# Side-chain swaps in a minibinder against ribosomal protein bL17

The starting design is a 94-residue minibinder that lays a small β-sheet against bL17, a protein of the bacterial large ribosomal subunit.

Target sequence: MRHQKKGRKLNRTASHRKALFSNMAASLVINKRIITTHPKAKELQSYVERLVTYAKKNDVHGRRLIQSKIIGKLSKSVANELIHNIAPQYSSRNGGYTRVIKLDNRKNDDAIKAIIEFVALKTSDSENEDKNEGKEETKVINEKKDK

Starting binder sequence: EGYDEEDEEEVLDLDPKIEFDIVVSKEGKFFAMIAFETKDGEAWLNVAKDNTPFEEVIKNIENLMRDLKKYEKFYKILQRMKREVKEVYRLALQ

This is the structural model for those sequences.
């Protein structure tokens, strides 16, 4: 008890995990791709995919659930990004919105790092399909990629 | 197994559970935390708040290493944290 009379203890609540995952989720939503350890990326995957599911409802309740999970000043912008940009791209998918890619694990056995990112998110490459179908939908002949 | 009994006061760091987490964006900006158990429950601190540049993260870790130099387990964990910050920074900038 007579510990840290110098303020060595900064925070002492069970909110550590909430703060950690809120910040990780916010970073992933904003940046679309982040690097952290593999175990944390796997846990974040479930956390974020649930937020996407809430966002797909596109209603007040879903937004409120997202903002209850993302604390701090980024809460509103993360909810807006999920609801208006990310979730609409997954309207025909029921899960599997993110993937985790292990990095550099062939030689050691300590904490493995991983990338976590959103799957098939349209930011600049949706033309893979277009190119296969004539730019939008008319191009039916295979293009430079599979041909 | 035996957990930390006589540890409360005089053996605070005899076997404390210490974890850290580092997250880096593709722009090389960091969020990082370190957490550990005390007799009053779990304590944690931000080593880097969101969007912290690499040099500041390193400086924060080095300051903690100086302040906690006499606590061997904390010092070694901070050394490892510093190395991992450098590694993920390089990975993010690839």
């Amino acid at each position: 008890m007579r510990h840290q009379k110098k303020g060595r203890k900064l925070n002492r609540t069970a909110s550590h995990r909430k703060a950690l995952f809120s910040n990780m989720a916010a970073s992933l939503v904003i940046n679309k791709r982040i690097i952290t350890t593999h175990p944390k990326a796997k846990e974040l995957q479930s956390y974020v995919e649930r937020l996407v599911t809430y966002a797909k409802k596109n209603d007040v309740h879903g937004r409120r659930l997202i903002q209850s999970k993302i604390i701090g000043k980024l809460s509103k912008s993360v909810a807006n990004e999920l609801i208006h940009n990310i979730a609409p791209q997954y309207s025909s998918r029921n899960g599997g919105y993110t993937r985790v890619i292990k990095l550099d694990n062939r030689k050691n056995d300590d904490a493995i790092k991983a990338i976590i990112e959103f799957v098939a998110l349209k930011t600049s490459d949706s033309e893979n399909e277009d190119k296969n179908e004539g730019k939008e939908e008319t191009k039916v002949i295979n293009e430079k990629k599979d041909k | 197994e035996g957990y930390d009994e006589e540890d409360e006061e005089e053996v605070l760091d005899l076997d404390p559970k210490i974890e850290f987490d580092i997250v880096v964006s593709k722009e090389g900006k960091f969020f990082a935390m370190i957490a550990f158990e005390t007799k009053d429950g779990e304590a944690w601190l931000n080593v880097a708040k969101d969007n912290t540049p690499f040099e500041e993260v390193i400086k924060n870790i080095e300051n903690l290493m100086r302040d906690l130099k006499k606590y061997e387990k904390f010092y070694k964990i901070l050394q490892r944290m510093k190395r991992e910050v450098k590694e993920v920074y390089r990975l993010a900038l690839q």

The binder's first strand pairs with a target strand, Val24 bonding backbone to backbone with target Ile35. Binder Val23, Phe31, Met33 and Ala35 cover the target helix between His16 and Met24, while binder Trp44 and Leu45 reach the preceding target loop at Asn11 and Leu10. The binder's third helix meets target Lys113. Every structure here, and every gain, loss or tie, is computed rather than measured.

## E8V

Glu8, in the binder's first helix, has no lasting contact with the target. With valine in its place, the variant ranks far better and becomes the best design so far. Val8 rests against target Leu10, binder Gly2 and Asp4 gain backbone hydrogen bonds with target Arg8, and binder Asp7 meets target Lys9. A nonpolar partner for Leu10 probably helps this whole loop settle onto the binder.

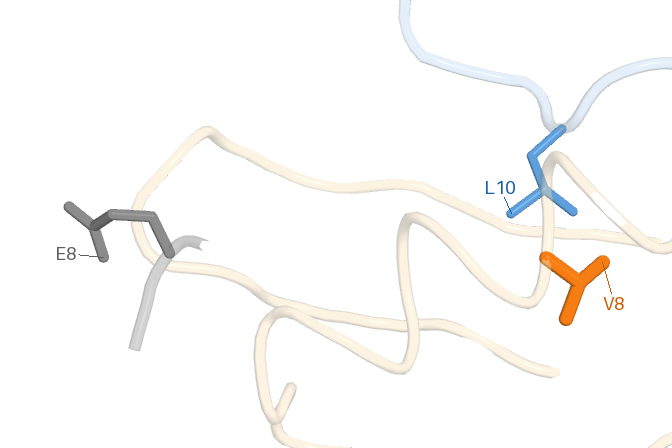
E8V beside target Leu10, with the old side chain gray, the new one orange and the target blue. Dashes in these pictures mark polar contacts in a single prediction; the text goes by what most predictions agree on, which may be fewer bonds.

## R83P

Arg83, in the binder's third helix, forms salt bridges with target Asp109 and Asp110. The swap to proline ranks worse. Pro83 keeps no regular contact, but the likelier cost is to the helix, since proline lacks the backbone NH that helices rely on.

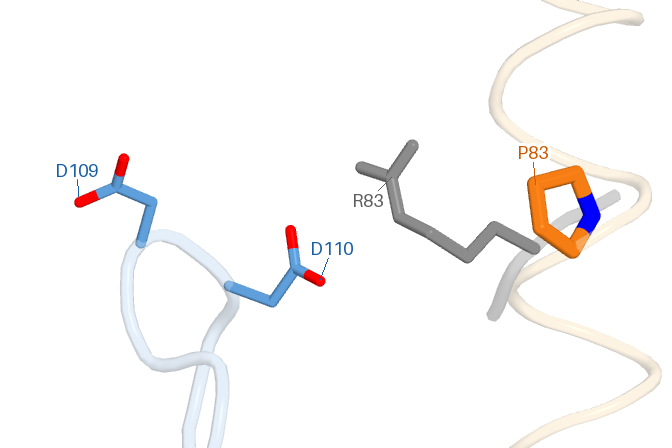
R83P with target Asp109 and Asp110.

## W44P

Trp44, on the binder's third strand, lies against target Asn11, His16 and Ala19 and hydrogen-bonds to the backbones of Asn11 and Ala14. Proline here comes out far behind in the prediction. It touches only His16, and the binder's backbone bonds to target Arg8 disappear. Losing the large ring and interrupting the strand's hydrogen bonding may both contribute.

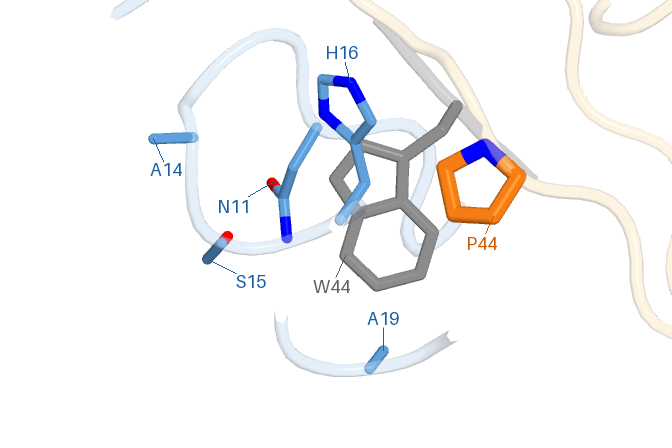
W44P with target Asn11, Ala14, His16 and Ala19.

## D7L

Asp7, in the binder's first helix, touches target Lys9, hydrogen-bonds to the Leu10 backbone and forms a salt bridge with Arg12. With leucine, predicted affinity is far lower. Leu7 leans on target Leu10 and Arg12, while binder Val8 and Val11 lose Leu10. The carboxylate seems to position the loop in a way a hydrocarbon cannot.

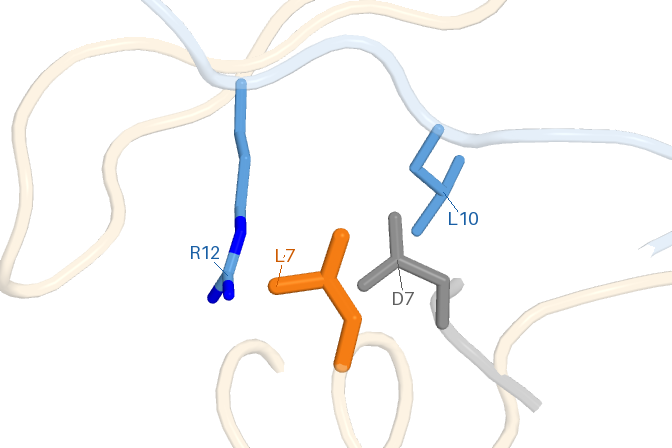
D7L with target Leu10 and Arg12.

## W44T

Threonine replaces binder Trp44, which spans target Asn11, Ala14, His16 and Ala19. This variant ranks far lower. Thr44 retains only His16, and the backbone bonds to target Asn11 and Arg8 are gone. Threonine suits strands and has a backbone NH, so the missing indole ring is the likely problem it shares with proline.

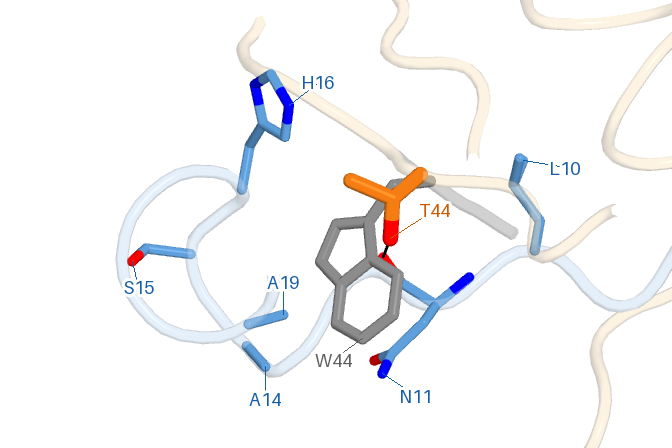
W44T with target Asn11, Ala14, His16 and Ala19.

## A43Q

Ala43, on the binder's third strand, sits against target Leu10. Glutamine is computed to be strongly unfavorable. Gln43 hydrogen-bonds to target Arg12 instead, and binder Asp7 loses its bonds to both Arg12 and Leu10. The longer polar side chain probably crowds the loop and competes with Asp7.

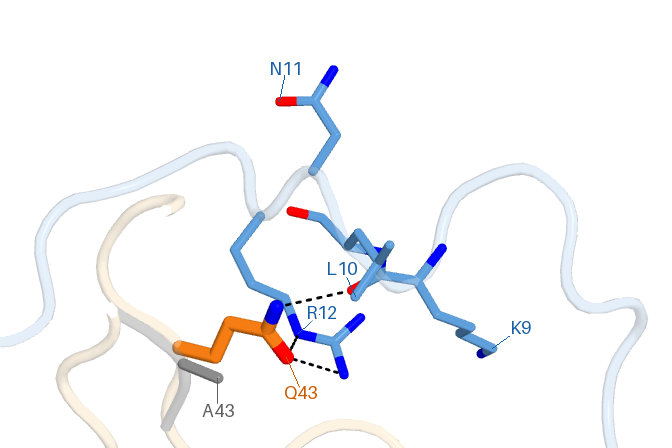
A43Q with target Lys9 through Arg12.

## R83K

Lysine replaces binder Arg83, the partner of target Asp109 and Asp110. The ranking hardly moves, and the swap is not kept. Lys83 only grazes target Asn108, so the salt bridges appear dispensable, which supports helix disruption as the explanation for proline.

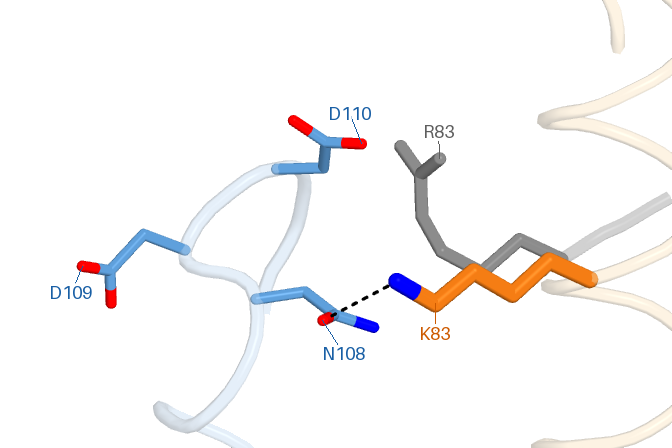
R83K with target Asn108, Asp109 and Asp110.

## V23D

Val23, on the binder's first strand, nestles against target Met24 and Ile34. The aspartate variant ranks far worse. Asp23 still touches Ile34 and hydrogen-bonds to target Ser27, but loses Met24. That bond is unlikely to repay the cost of placing a charge in a nonpolar patch.

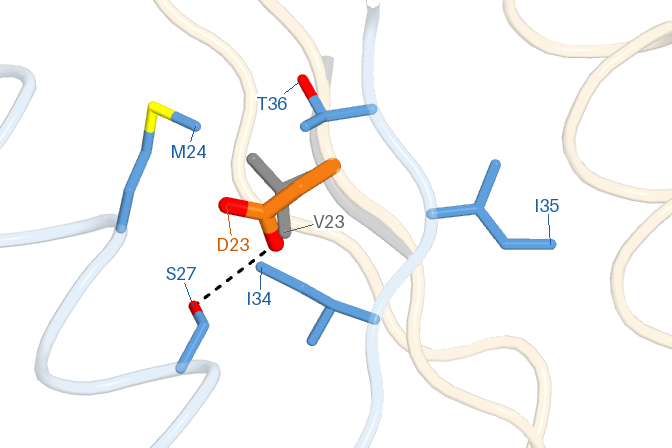
V23D with target Met24, Ser27 and Ile34.

## G2Q

Gly2, near the binder's N-terminus, shares a backbone hydrogen bond with target Arg8. Changing it to glutamine leaves predicted affinity far lower. Gln2 merely brushes target Lys6, Gly7 and Arg8, and binder Asp4 and Asp7 lose hydrogen bonds to the loop. The pairing may depend on glycine's small size or backbone freedom.

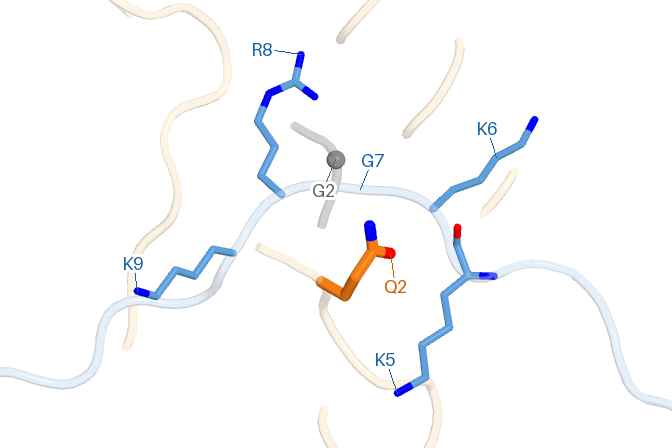
G2Q with target Lys5 through Lys9.

## D7Y

Tyrosine replaces binder Asp7, which engages target Lys9, Leu10 and Arg12. The variant comes out behind in the prediction. Tyr7 lies against target Arg8 and Leu10, but the aspartate's polar bonds and the binder's backbone pairing with Arg8 are lost. As with leucine, added bulk seems a poor substitute for the carboxylate.

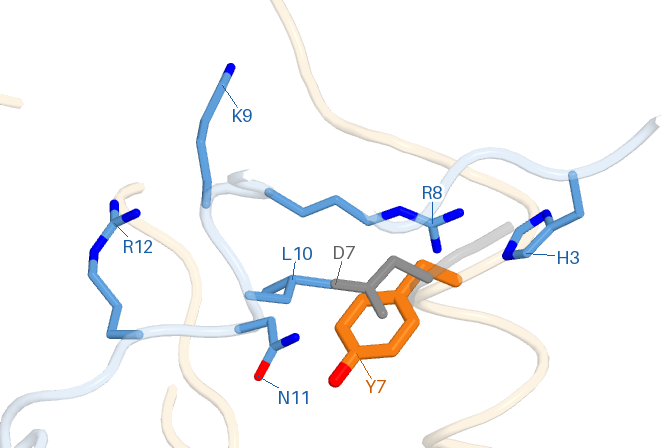
D7Y with target His3 and Arg8 through Arg12.

## Y3E

Binder Tyr3 makes only glancing contact with target Gly7 and Arg8. Glutamate at this position ranks lower. Glu3 finds no stable partner, the pose shifts, and the neighboring backbone bonds to Arg8 vanish. Tyrosine may help organize the binder's N-terminus, though its own contacts do little to explain the result.

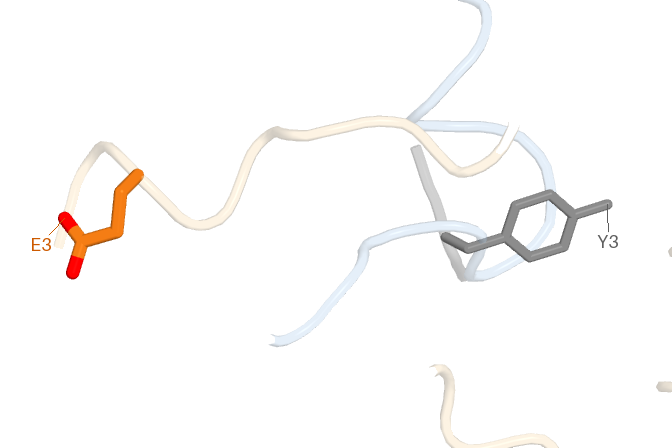
Y3E, with no target residue near enough to draw.

## M33I

Met33, on the binder's second strand, contacts His16, Ala19 and Leu20 of the target helix. The isoleucine swap is computed to be unfavorable. Ile33 keeps His16 and Leu20 but misses Ala19, suggesting that methionine's longer, flexible chain fits this surface better than a β-branched one.

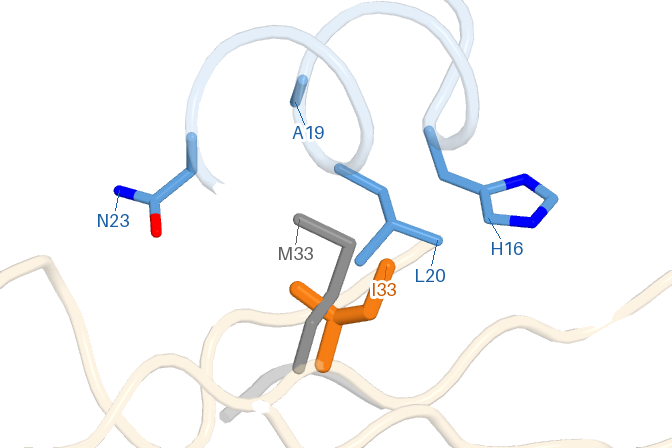
M33I with target His16, Ala19, Leu20 and Asn23.

## R80N

Arg80, in the binder's third helix, is just within reach of target Asp110. With asparagine, predicted affinity is about the same, and arginine stays. Asn80 has no persistent contact, so the original probably contributes little.

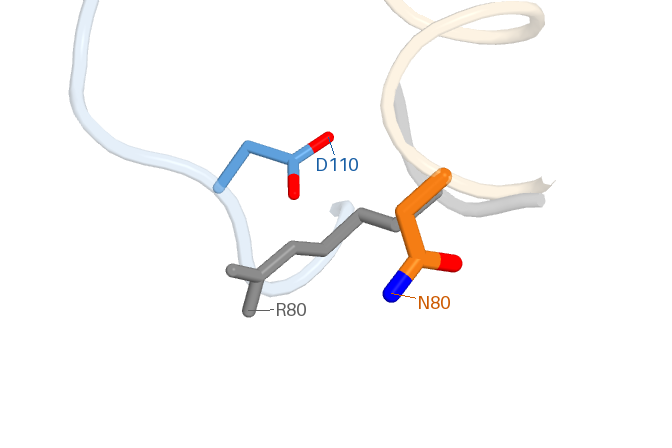
R80N with target Asp110.

## V11A

Val11, in the binder's first helix, presses against target Leu10. Trimming it to alanine ranks far worse. Ala11 falls short of the target, and the binder's backbone bonds to target Arg8 are lost too. This again suggests that enclosing Leu10 holds the rest of the loop in place.

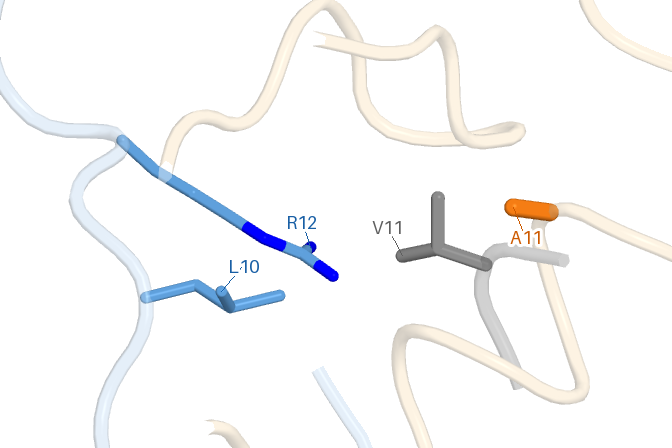
V11A with target Leu10 and Arg12.

## R80K

Lysine replaces binder Arg80 at its marginal contact with target Asp110. The variant ranks about level with the best design so far and is not carried forward. Lys80 only skims target Asp109 and Asp110, consistent with a tolerant position at the rim.

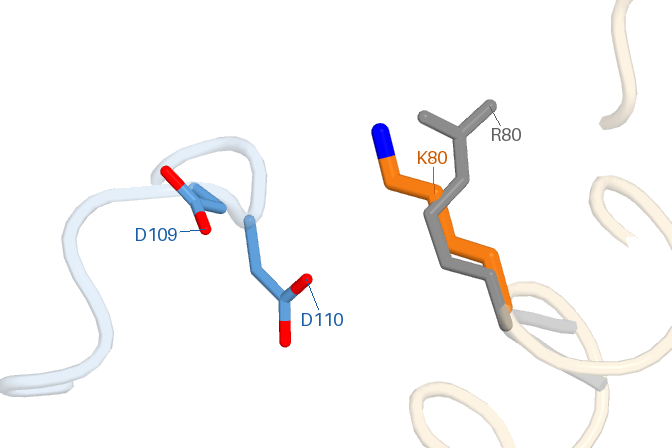
R80K with target Asp109 and Asp110.

## D50V

Asp50, in a binder loop, lightly touches target Lys73 and Leu74. Valine comes out ahead in the prediction and joins Val8 in the best design so far. Val50 fits against target Asn23, Ser27 and Leu74. Binder Phe31 also gains target Met24, binder Asn51 hydrogen-bonds to target Asn31, and binder Glu6 pairs with target Arg2. Valine probably settles into this spot more easily than a carboxylate, which must shed water to do so.

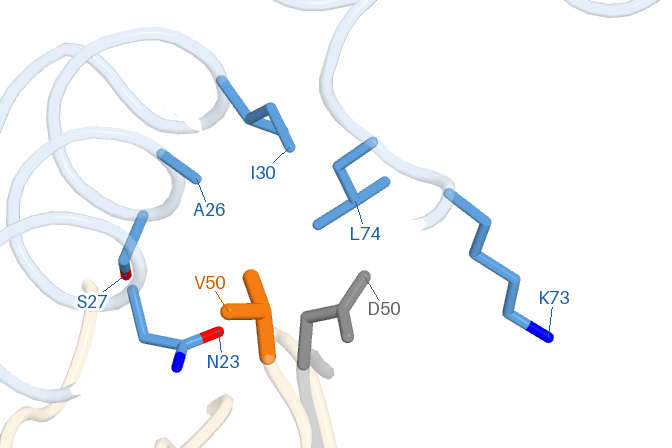
D50V with target Asn23, Ser27, Lys73 and Leu74.

## S25N

Ser25, on the binder's first strand, rests against target Asn31. The asparagine swap is computed to be roughly neutral and is not kept. Asn25 adds a hydrogen bond to Asn31, while binder Glu6 loses target Arg2. The new bond may do little more than replace one to water.

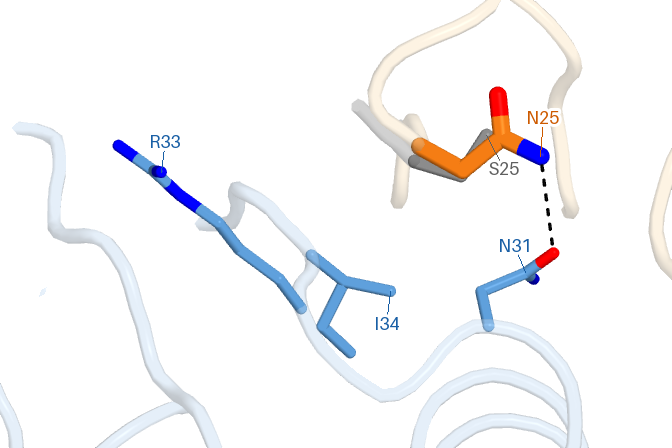
S25N with target Asn31, Arg33 and Ile34.

## F31L

Phe31, on the binder's second strand, covers target Leu20, Asn23 and Met24. Leucine ranks about the same, so phenylalanine remains. Leu31 gives up Leu20 but keeps the others, suggesting that a smaller nonpolar side chain is enough.

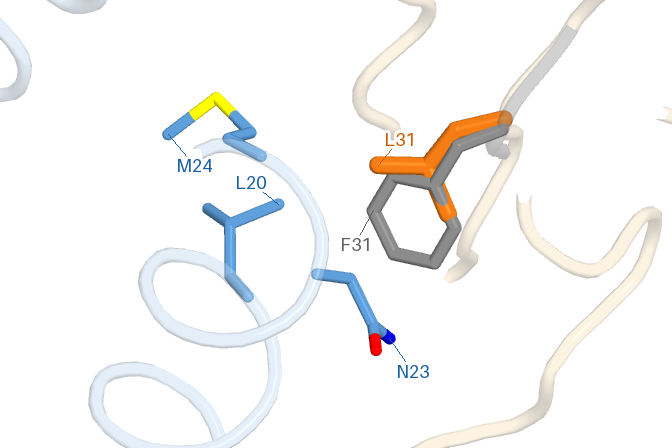
F31L with target Leu20, Asn23 and Met24.

## The design with E8V and D50V

The best design overall carries E8V and D50V. It ranks far better than the start, and its interface is predicted with confidence.

Final binder sequence: EGYDEEDVEEVLDLDPKIEFDIVVSKEGKFFAMIAFETKDGEAWLNVAKVNTPFEEVIKNIENLMRDLKKYEKFYKILQRMKREVKEVYRLALQ

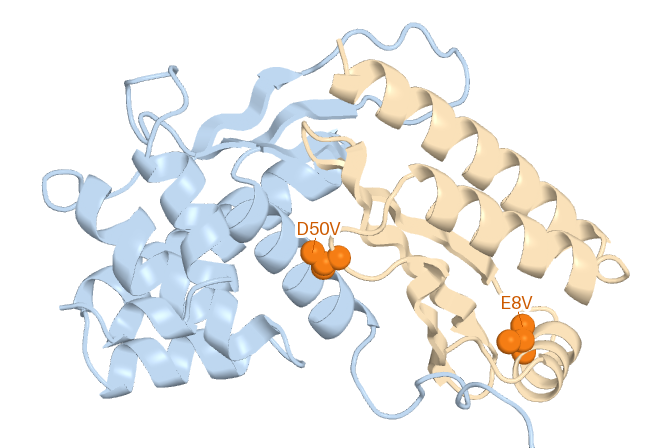
The final complex, with the target pale blue, the binder pale orange and the E8V and D50V side chains as orange spheres.

## What this target wants from a binder

The predictions favor a binder that holds the target loop from Arg8 to Arg12. Target Leu10 calls for nonpolar neighbors, with valines at binder positions 8 and 11 and a small alanine at 43. Binder Asp7 supplies the polar bonds, Trp44 bridges loop and helix, and Gly2 and Tyr3 appear to support backbone pairing with target Arg8.

Along the target helix and strand, the predictions favor nonpolar binder side chains: valine at 23 and 50, methionine at 33, and phenylalanine or leucine at 31. Binder positions 25, 80 and 83 tolerate the polar swaps tried.

The binder changes they disfavor are proline at 44 or 83, a negative charge at 3 or 23, smaller side chains at 11 or 44, glutamine's extra bulk at 2 or 43, and trading Asp7's carboxylate for a larger, less polar group.